Mutating a nanobody against a transcriptional repressor

The surface this nanobody covers lies mostly near the N-terminus of a transcriptional repressor, where helices and loops present both hydrophobic and charged side chains.

Target: MPKIKWTPQRLAILKYLDGNKQHPSAEEIYEALSKDFPTMSVATVYNVLEFLKRTGRVKEIHVDPEKRRFDPDTTEHHHAICVKCKKVFDIYQKVELPDLHKYLTQFDILDAKLTVDVLCPECKKKKDFKLGLKEYKCSQCGSIRTAKHKPQKCPSCGSRGSLKEIKQH

Starting nanobody: QVQLQESGGGLVQPGGSLRLSCAASGSTVSTNSVGWYRQAPGKQREPVAISFTRGSTDYAEPVKGRFTISRDNAQNKVYLQMNSLKPEDTAVYYCWLREPGKPPESWGQGTQVTVSS

Co-folded model of the target and the binder:
Amino acid sequence: MPKIKWTPQRLAILKYLDGNKQHPSAEEIYEALSKDFPTMSVATVYNVLEFLKRTGRVKEIHVDPEKRRFDPDTTEHHHAICVKCKKVFDIYQKVELPDLHKYLTQFDILDAKLTVDVLCPECKKKKDFKLGLKEYKCSQCGSIRTAKHKPQKCPSCGSRGSLKEIKQH
Amino acid sequence: QVQLQESGGGLVQPGGSLRLSCAASGSTVSTNSVGWYRQAPGKQREPVAISFTRGSTDYAEPVKGRFTISRDNAQNKVYLQMNSLKPEDTAVYYCWLREPGKPPESWGQGTQVTVSS
């Protein structure tokens, strides 16, 4: 990893990001540090983040279409975003992407990243019909699932045709 | 509550060595970023060394190649090995620990290092 010249702002942002699993935006980093650095602007935070990207200390992740997010873990892994609360989660497990070569036979595949839209466990507890999400109960195993469209197969037990929508009153 | 206790400071001649130790309680060294700051008389506190949660380290320019930060996760301690000491290294040295994404890091009370002929 290249050596960097420390400035107070660079070190503060590095320390804030170290081990941070919230995948903050530049604005969130700014808000967290603005009391300690009252003359630091959001633009300064962006400039430091670009410097940290160039020196291999942080990576920008493209899981959130609305905000630029930053991850201090530069190792290869994937991300999920909760469509309701916008929390970002790391996926460290190896994910096989089968059949990719059959669609890209004329290309050299240099990298592949998985981005997953989810409903996180906390948000699953809350009903929110604005997202177009519905609840389904499996008539075979009783599990409850949230989905945009009725699943053909129960993810828990594998039963086909057993999922029935739970109506909202 | 996180508590940090530094030790190992003292008086040493230029060119000498010291090893500072920082014992942590209330949090774990292995899962957090840790490091050292120093404050010389009449000066602002300045960074010395950092050990990141994933194990990489970095140093302030004046101490590169002379100082080494390390951890003992089993004993929950942080060390600063200081070699080739110079009078400019005279300061109170503070250990710190930062839990990821949290507000300001926790600090010890410091240990005095004096480098004098």
């Amino acid at each position: 990893m290249p050596k960097i010249k420390w400035t107070p702002q660079r070190l503060a942002i590095l320390k804030y990001l170290d081990g941070n699993k919230q995948h903050p935006s530049a604005e969130e980093i700014y808000e967290a540090l603005s009391k300690d650095f009252p003359t630091m602007s959001v633009a300064t935070v962006y400039n430091v983040l670009e410097f940290l990207k160039r020196t291999g200390r942080v990576k920008e992740i493209h899981v959130d279409p609305e905000k630029r997010r930053f991850d201090p873990d530069t190792t290869e892994h994937h991300h999920a975003i909760c469509v309701k609360c916008k929390k970002v989660f790391d996926i460290y497990q190896k994910v096989e992407l089968p059949d990719l070569h059959k669609y890209l036979t004329q290309f050299d595949i240099l990298d592949a990243k998985l981005t997953v839209d989810v409903l996180c466990p906390e948000c699953k507890k809350k009903k929110d019909f604005k997202l177009g999400l519905k609840e389904y109960k499996c008539s075979q195993c009783g599990s409850i699932r949230t989905a945009k469209h009725k699943p053909q197969k129960c993810p828990s037990c594998g039963s086909r045709g057993s999922l029935k929508e739970i109506k909202q009153h | 509550q996180v508590q940090l206790q530094e030790s190992g400071g003292g008086l040493v001649q230029p060119g000498g060595s010291l090893r500072l130790s920082c014992a942590a309680s209330g949090s774990t060294v292995s899962t957090n970023s840790v490091g050292w700051y120093r404050q010389a008389p009449g000066k602002q506190r300045e960074p010395v060394a950092i050990s990141f949660t994933r194990g990489s380290t970095d140093y302030a320019e004046p101490v590169k190649g002379r100082f080494t930060i390390s951890r003992d996760n089993a004993q929950n301690k942080v060390y600063l090995q200081m070699n080739s000491l110079k009078p400019e290294d005279t300061a109170v040295y503070y250990c710190w620990l930062r839990e990821p994404g949290k507000p300001p890091e926790s600090w010890g009370q410091g240990t005095q290092v004096t480098v004098s002929s």

All structures and binding effects here come from computation, not experiment. Numbering is sequential along each chain, without an antibody scheme. Each round mutates the reference, the best nanobody so far, which stays unchanged unless a variant beats it.

Problem 1. In CDR2, Phe52 rests on target Leu14 and Asp18, while Asp58 hydrogen-bonds to target Trp6 and pairs with target Arg57. With asparagine in place of Phe52 and serine in place of Asp58, does predicted binding go down?

Solution. Yes, sharply, and no reliable complex emerges. Losing the ring's hydrophobic cover over Leu14 is a plausible cause.

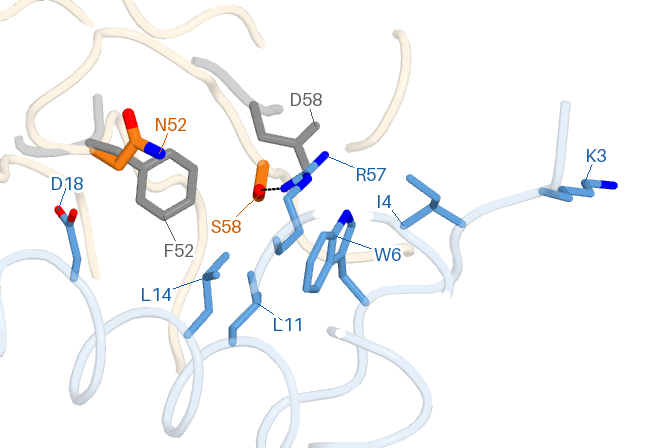
Asn52 and Ser58 near target Trp6, Leu14 and Asp18, with old side chains gray, new ones orange and target residues blue. In every panel, a dashed line is a polar contact in that particular model; the text goes by what most predictions agree on, which may be fewer bonds.

Problem 2. In CDR3, Arg98 hydrogen-bonds to the backbone of target Lys15, and Pro100 lies against target Gly19. Should threonine in place of Arg98 and arginine in place of Pro100 go into affinity maturation?

Solution. No; predicted binding falls steeply, and the placement is uncertain. Threonine may be too short to reach Lys15, and removing proline may loosen the loop.

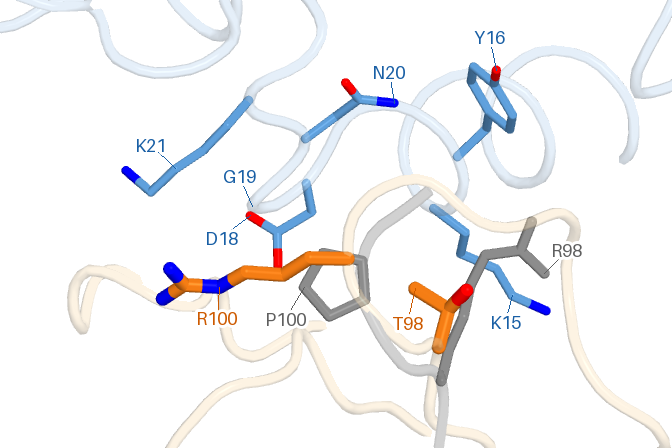
Thr98 and Arg100 near target Lys15 and Gly19.

Problem 3. Ser33 in CDR1 only grazes target Asp18, and Arg98 contacts target Lys15. Lysine in place of Ser33, glutamate in place of Arg98: good idea or bad for binding?

Solution. Bad; predicted affinity plunges, with no dependable pose. The new charges look complementary to Asp18 and Lys15, but salt bridges also need suitable geometry.

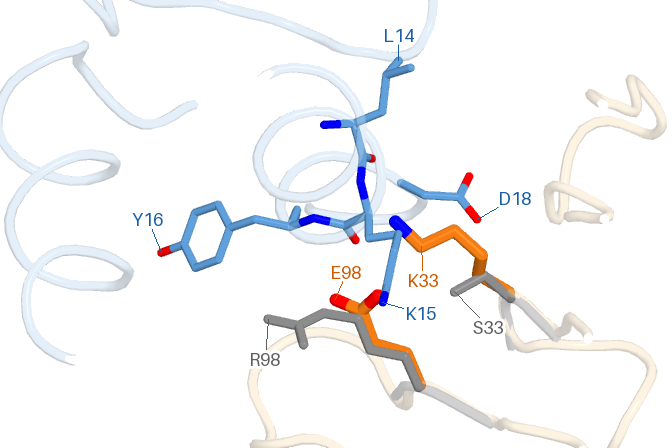
Lys33 and Glu98 near target Lys15 and Asp18, overlaid on the reference pose.

Problem 4. Pro100 touches target Gly19, and Glu105 in CDR3 forms a salt bridge with target Lys15. With arginine in place of Pro100 and lysine in place of Glu105, does predicted binding drop?

Solution. Yes, greatly, leaving no trustworthy complex. Lys105 may repel target Lys15, though Arg100 has now appeared in two losses.

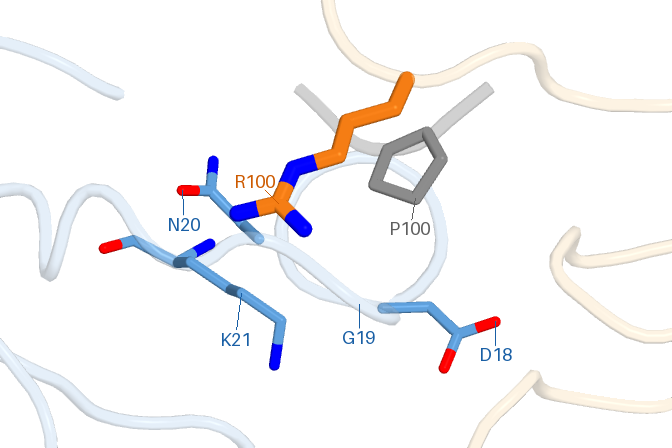
Arg100 near target Gly19 and Asn20, overlaid on the reference pose.

Problem 5. Ile50 in CDR2 leans on target Trp6, and Trp96 in CDR3 on target Lys15. Should proline in place of Ile50 and phenylalanine in place of Trp96 go forward?

Solution. No; they seem to undermine binding severely, and the docking is unresolved. Proline lacks a backbone NH and may distort the strand leading into CDR2.

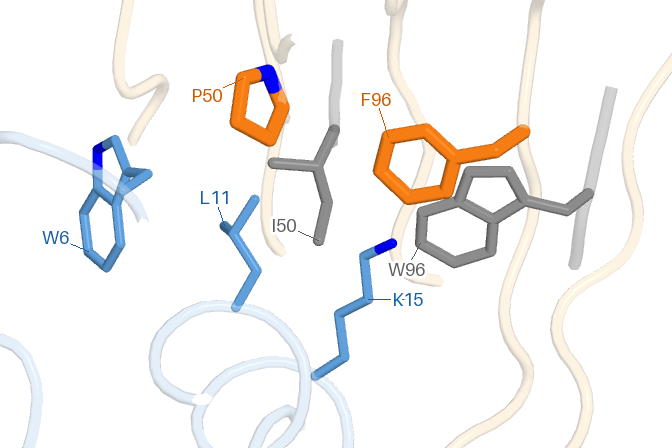
Pro50 and Phe96 near target Trp6, Leu11 and Lys15.

Problem 6. Ser33 brushes target Asp18, and Asp58 makes polar contacts with target Trp6 and Arg57. Is glutamine in place of Ser33, with leucine in place of Asp58, good or bad for binding?

Solution. Good; predicted affinity rises, and this becomes the reference. Gln33 hydrogen-bonds to target Asp18 and the Lys15 backbone, while Leu58 sits against Trp6. The nanobody shifts: its Pro47, Ile50 and Ala60 leave Trp6, Ile50 meets target Leu11, and Arg54 bonds to target Tyr92. Glutamine's reach and leucine's hydrophobic fit could both contribute.

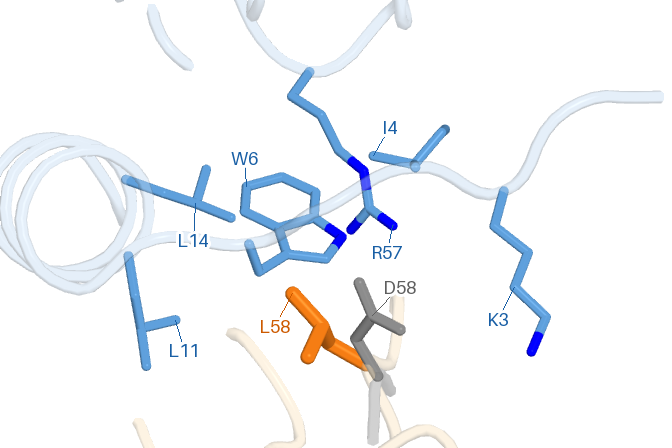
Leu58 near target Trp6, Leu11 and Arg57.

Problem 7. Trp96 lies against target Lys15, and Arg98 bonds to that lysine's backbone. With tyrosine in place of Trp96 and glutamine in place of Arg98, does predicted binding go down?

Solution. No, it goes up, and both mutations join the reference. Tyr96 still contacts Lys15, which the nanobody's Ile50 now reaches too. Gln98 only skims Lys15 and target Tyr16, and Arg54 loses its bond to target Tyr92. Removing a positive charge beside the lysine may help.

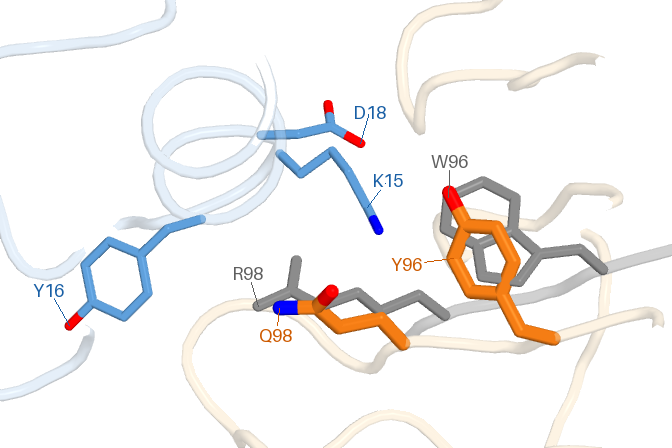
Tyr96 and Gln98 near target Lys15 and Tyr16.

Problem 8. Thr53 in CDR2 holds target Asp18 through backbone and side-chain hydrogen bonds, while Gln98 skims target Lys15 and Tyr16. Should tyrosine in place of Thr53 and tyrosine in place of Gln98 be adopted?

Solution. No; they seem to weaken binding. Tyr98 bonds to the Tyr16 backbone and Tyr53 reaches target Gly19, but the side-chain bond to Asp18 disappears. That loss may outweigh the added contacts.

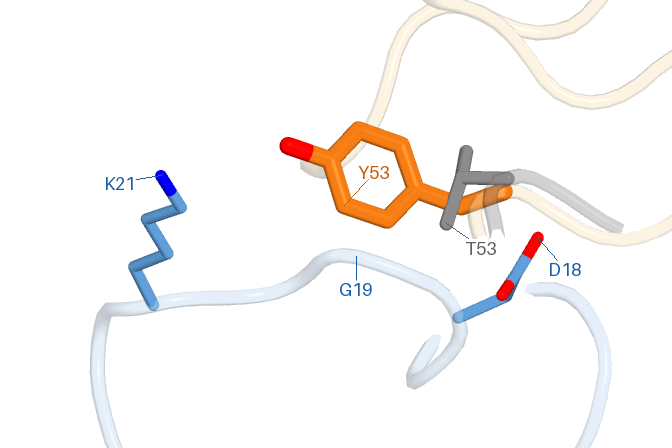
Tyr53 near target Asp18 and Gly19.

Problem 9. Gln33 hydrogen-bonds to target Asp18 and the Lys15 backbone, and Gln98 lies lightly against Lys15 and Tyr16. Isoleucine in place of Gln33, phenylalanine in place of Gln98: good idea or bad?

Solution. Bad; predicted binding falls a long way, with no credible pose. Neither side chain can hydrogen-bond, which probably suits this polar patch poorly.

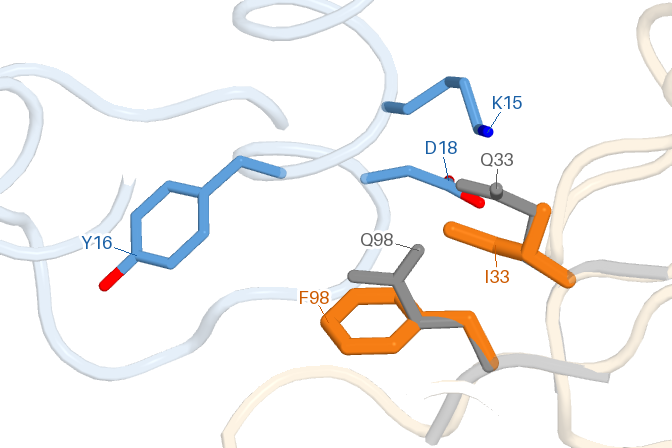
Ile33 and Phe98 near target Lys15, Tyr16 and Asp18, overlaid on the reference pose.

Problem 10. Gln33 links target Lys15 and Asp18, and Pro100 rests on target Gly19. With glutamate in place of Gln33 and histidine in place of Pro100, does predicted binding decline?

Solution. Yes, it drops. Glu33 gains a salt bridge with Lys15 but sits near the negative Asp18, where repulsion may offset it. His100 bonds to the Gly19 backbone, while the nanobody's Ile50 and Tyr96 stop packing against Lys15, with Tyr96 hydrogen-bonding to it instead.

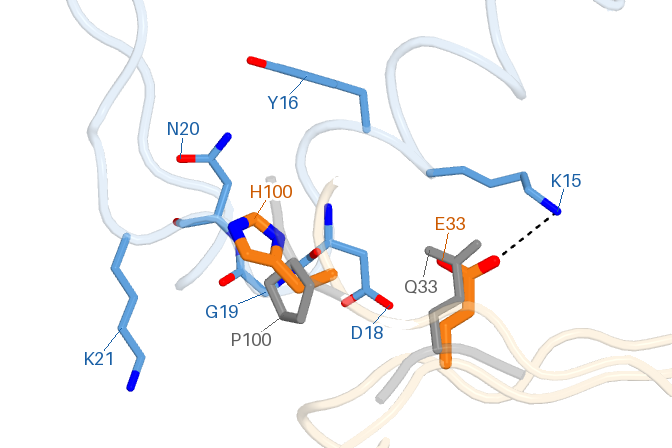
Glu33 and His100 near target Lys15, Asp18 and Gly19.

Problem 11. Phe52 covers target Leu14 and Asp18, and Pro103 in CDR3 touches target Tyr16. Should tyrosine in place of Phe52 and arginine in place of Pro103 go into affinity maturation?

Solution. No; predicted binding suffers heavily, and no convincing complex forms. The added hydroxyl may not fit, or CDR3 may depend on its proline.

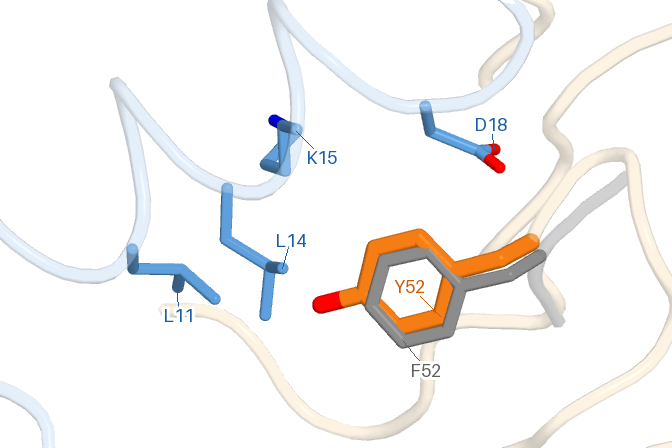
Tyr52 near target Leu14 and Asp18, overlaid on the reference pose.

Problem 12. Gln33 bonds to target Lys15 and Asp18, and Arg54 in CDR2 forms a salt bridge with target Asp73. Is serine in place of Gln33, with serine in place of Arg54, good or bad for binding?

Solution. Bad; predicted affinity drops sharply. Both serines merely graze Asp18, apparently too short to preserve the old bonds. A new backbone bond from the nanobody's Gly101 to target Tyr16 does not compensate.

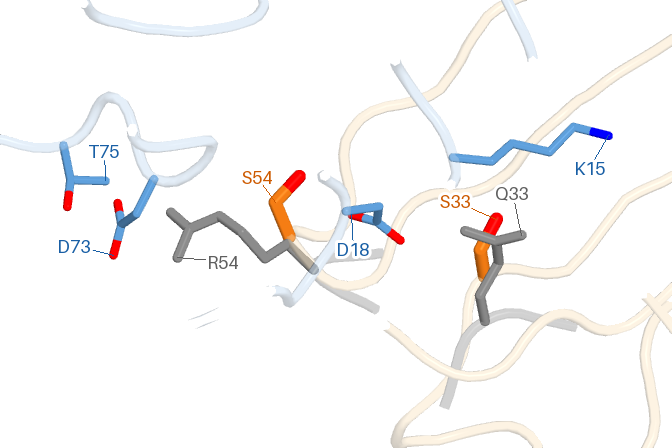
Ser33 and Ser54 with target Lys15, Asp18 and Asp73.

Problem 13. Gln33 bonds to target Lys15 and Asp18, and Leu58 lies against target Trp6. With methionine in place of Gln33 and tyrosine in place of Leu58, does predicted binding go down?

Solution. Yes, by a lot. Tyr58 touches Trp6 and target Leu11, and Met33 still reaches Lys15 and Asp18 but without hydrogen bonds. Length alone is probably insufficient at position 33.

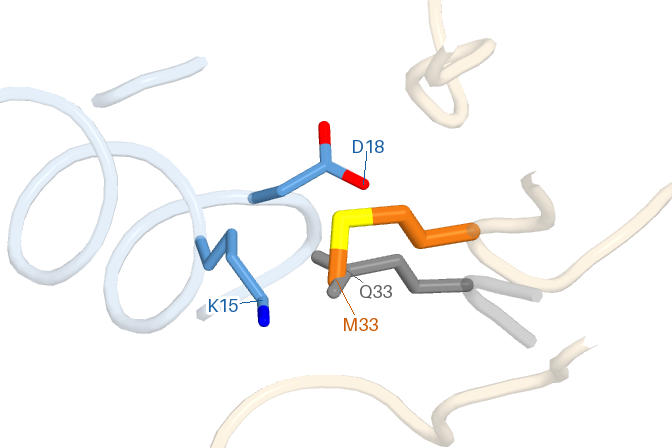
Met33 near target Lys15 and Asp18.

Problem 14. Leu58 contacts target Trp6, and Pro100 contacts target Gly19. Should valine in place of Leu58 and histidine in place of Pro100 go forward?

Solution. No; they seem to reduce binding. Val58 keeps the Trp6 contact, while His100 bonds to the Gly19 backbone and touches target Lys21. These contacts do not explain the decline.

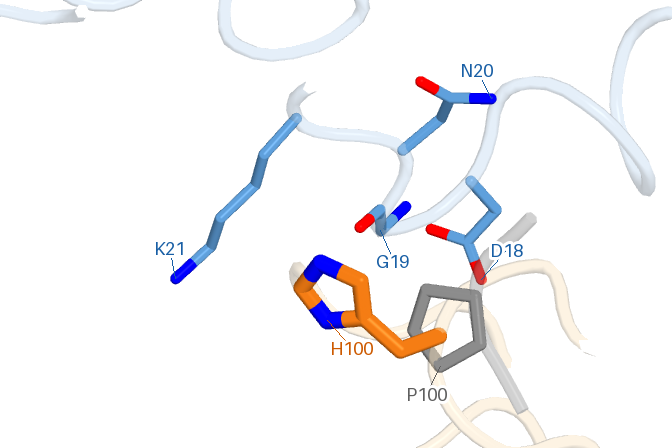
His100 near target Gly19 and Lys21.

Problem 15. In CDR3, Pro104 has no lasting target contact, and Glu105 forms a salt bridge with target Lys15. Serine in place of Pro104, methionine in place of Glu105: good idea or bad?

Solution. Good; predicted affinity rises, making this the reference. Ser104 remains clear of the target, and Met105 lies against Lys15. The nanobody's Gln33, Tyr96 and Gln98 now hydrogen-bond to the lysine's side chain, while Tyr37 lets go. Giving up the salt bridge may free the lysine for these partners, though Ser104 could also help by altering the loop.

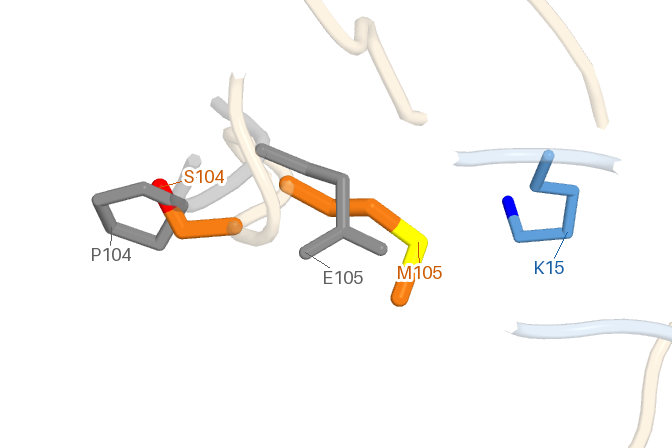
Ser104 and Met105 with target Lys15.

Problem 16. Phe52 rests on target Leu14 and Asp18, and Pro100 on target Gly19. With asparagine in place of Phe52 and valine in place of Pro100, does predicted binding fall?

Solution. Yes, steeply. Val100 still touches Gly19, but Asn52 loses Leu14, and the three newly gained bonds to target Lys15 vanish. The phenylalanine or the proline may help align that network.

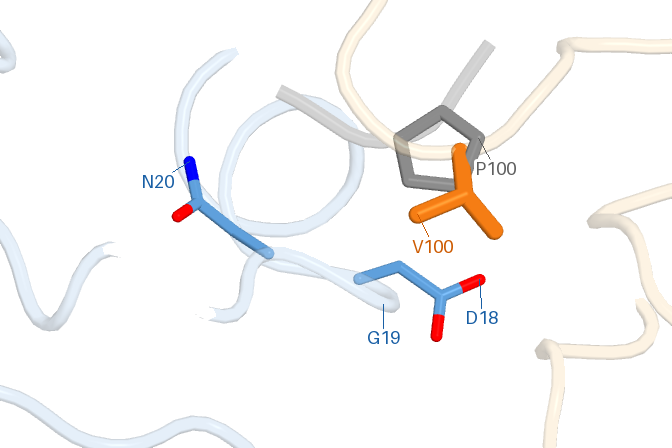
Val100 near target Asp18, Gly19 and Asn20.

Problem 17. Gln33 bonds to target Lys15 and Asp18, and Pro103 sits against target Tyr16 and Ala32. Should aspartate in place of Gln33 and phenylalanine in place of Pro103 be adopted?

Solution. No; they seem to damage binding badly, leaving the pose uncertain. Aspartate may repel Asp18, and phenylalanine may crowd the target's helices.

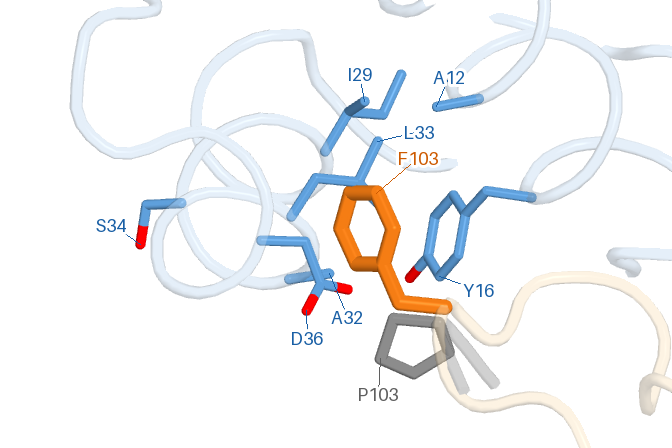
Phe103 near target Tyr16 and Ala32, overlaid on the reference pose.

Problem 18. Thr53 hydrogen-bonds to target Asp18, and Tyr96 to target Lys15. Is phenylalanine in place of Thr53, with isoleucine in place of Tyr96, good or bad for binding?

Solution. Bad; predicted affinity falls sharply. Phe53 keeps only the backbone bond to Asp18, Ile96 hardly reaches Lys15, and the nanobody's Ile50 loses target Leu11 and Lys15. Removing both hydroxyls probably costs useful hydrogen bonds.

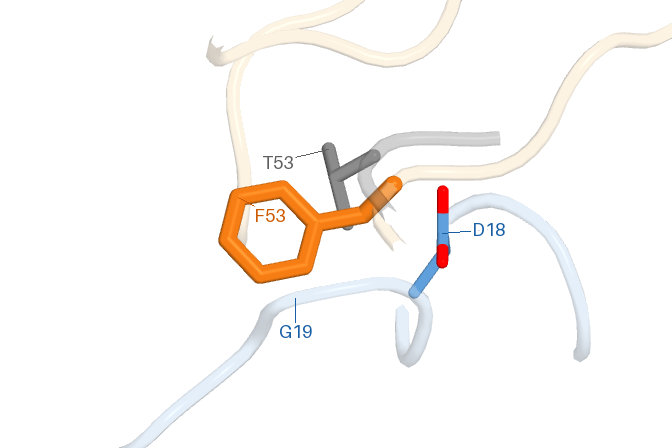
Phe53 near target Asp18 and Gly19.

The best design comes from round 15 and carries Gln33, Leu58, Tyr96, Gln98, Ser104 and Met105. It is confidently modelled and predicted to bind far better than the start.

Final nanobody: QVQLQESGGGLVQPGGSLRLSCAASGSTVSTNQVGWYRQAPGKQREPVAISFTRGSTLYAEPVKGRFTISRDNAQNKVYLQMNSLKPEDTAVYYCYLQEPGKPSMSWGQGTQVTVSS

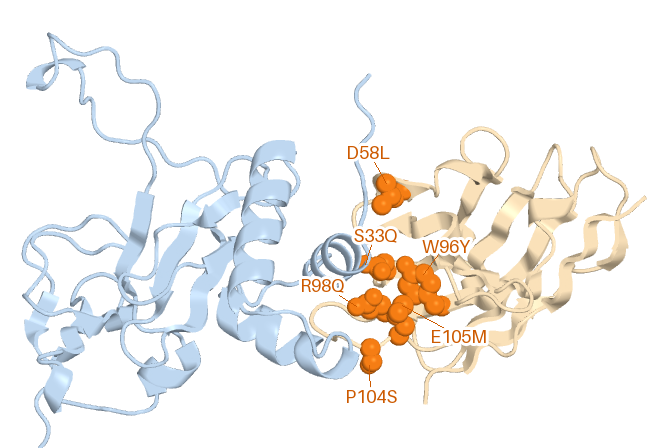
The final complex, with the target pale blue, the nanobody pale orange and its mutated side chains as orange spheres.

Because mutations came in pairs, individual preferences remain inferences. Around target Lys15 and Asp18, the predictions favor neutral hydrogen-bonding side chains: Gln33 spanning both, Thr53 at the aspartate, and Tyr96 and Gln98 at the lysine, with Met105 alongside. They favor hydrophobic contacts nearby, with Leu58 on target Trp6, Ile50 on target Leu11 and Phe52 on target Leu14. The best design also retains Arg54 opposite target Asp73, Pro100 against target Gly19, and Pro103 against target Tyr16 and Ala32.

The predictions argue against charged, short or nonpolar replacements for Gln33, aromatic rings at nanobody positions 53 and 98, a positive charge at 105, and replacing Phe52, Pro100 or Pro103.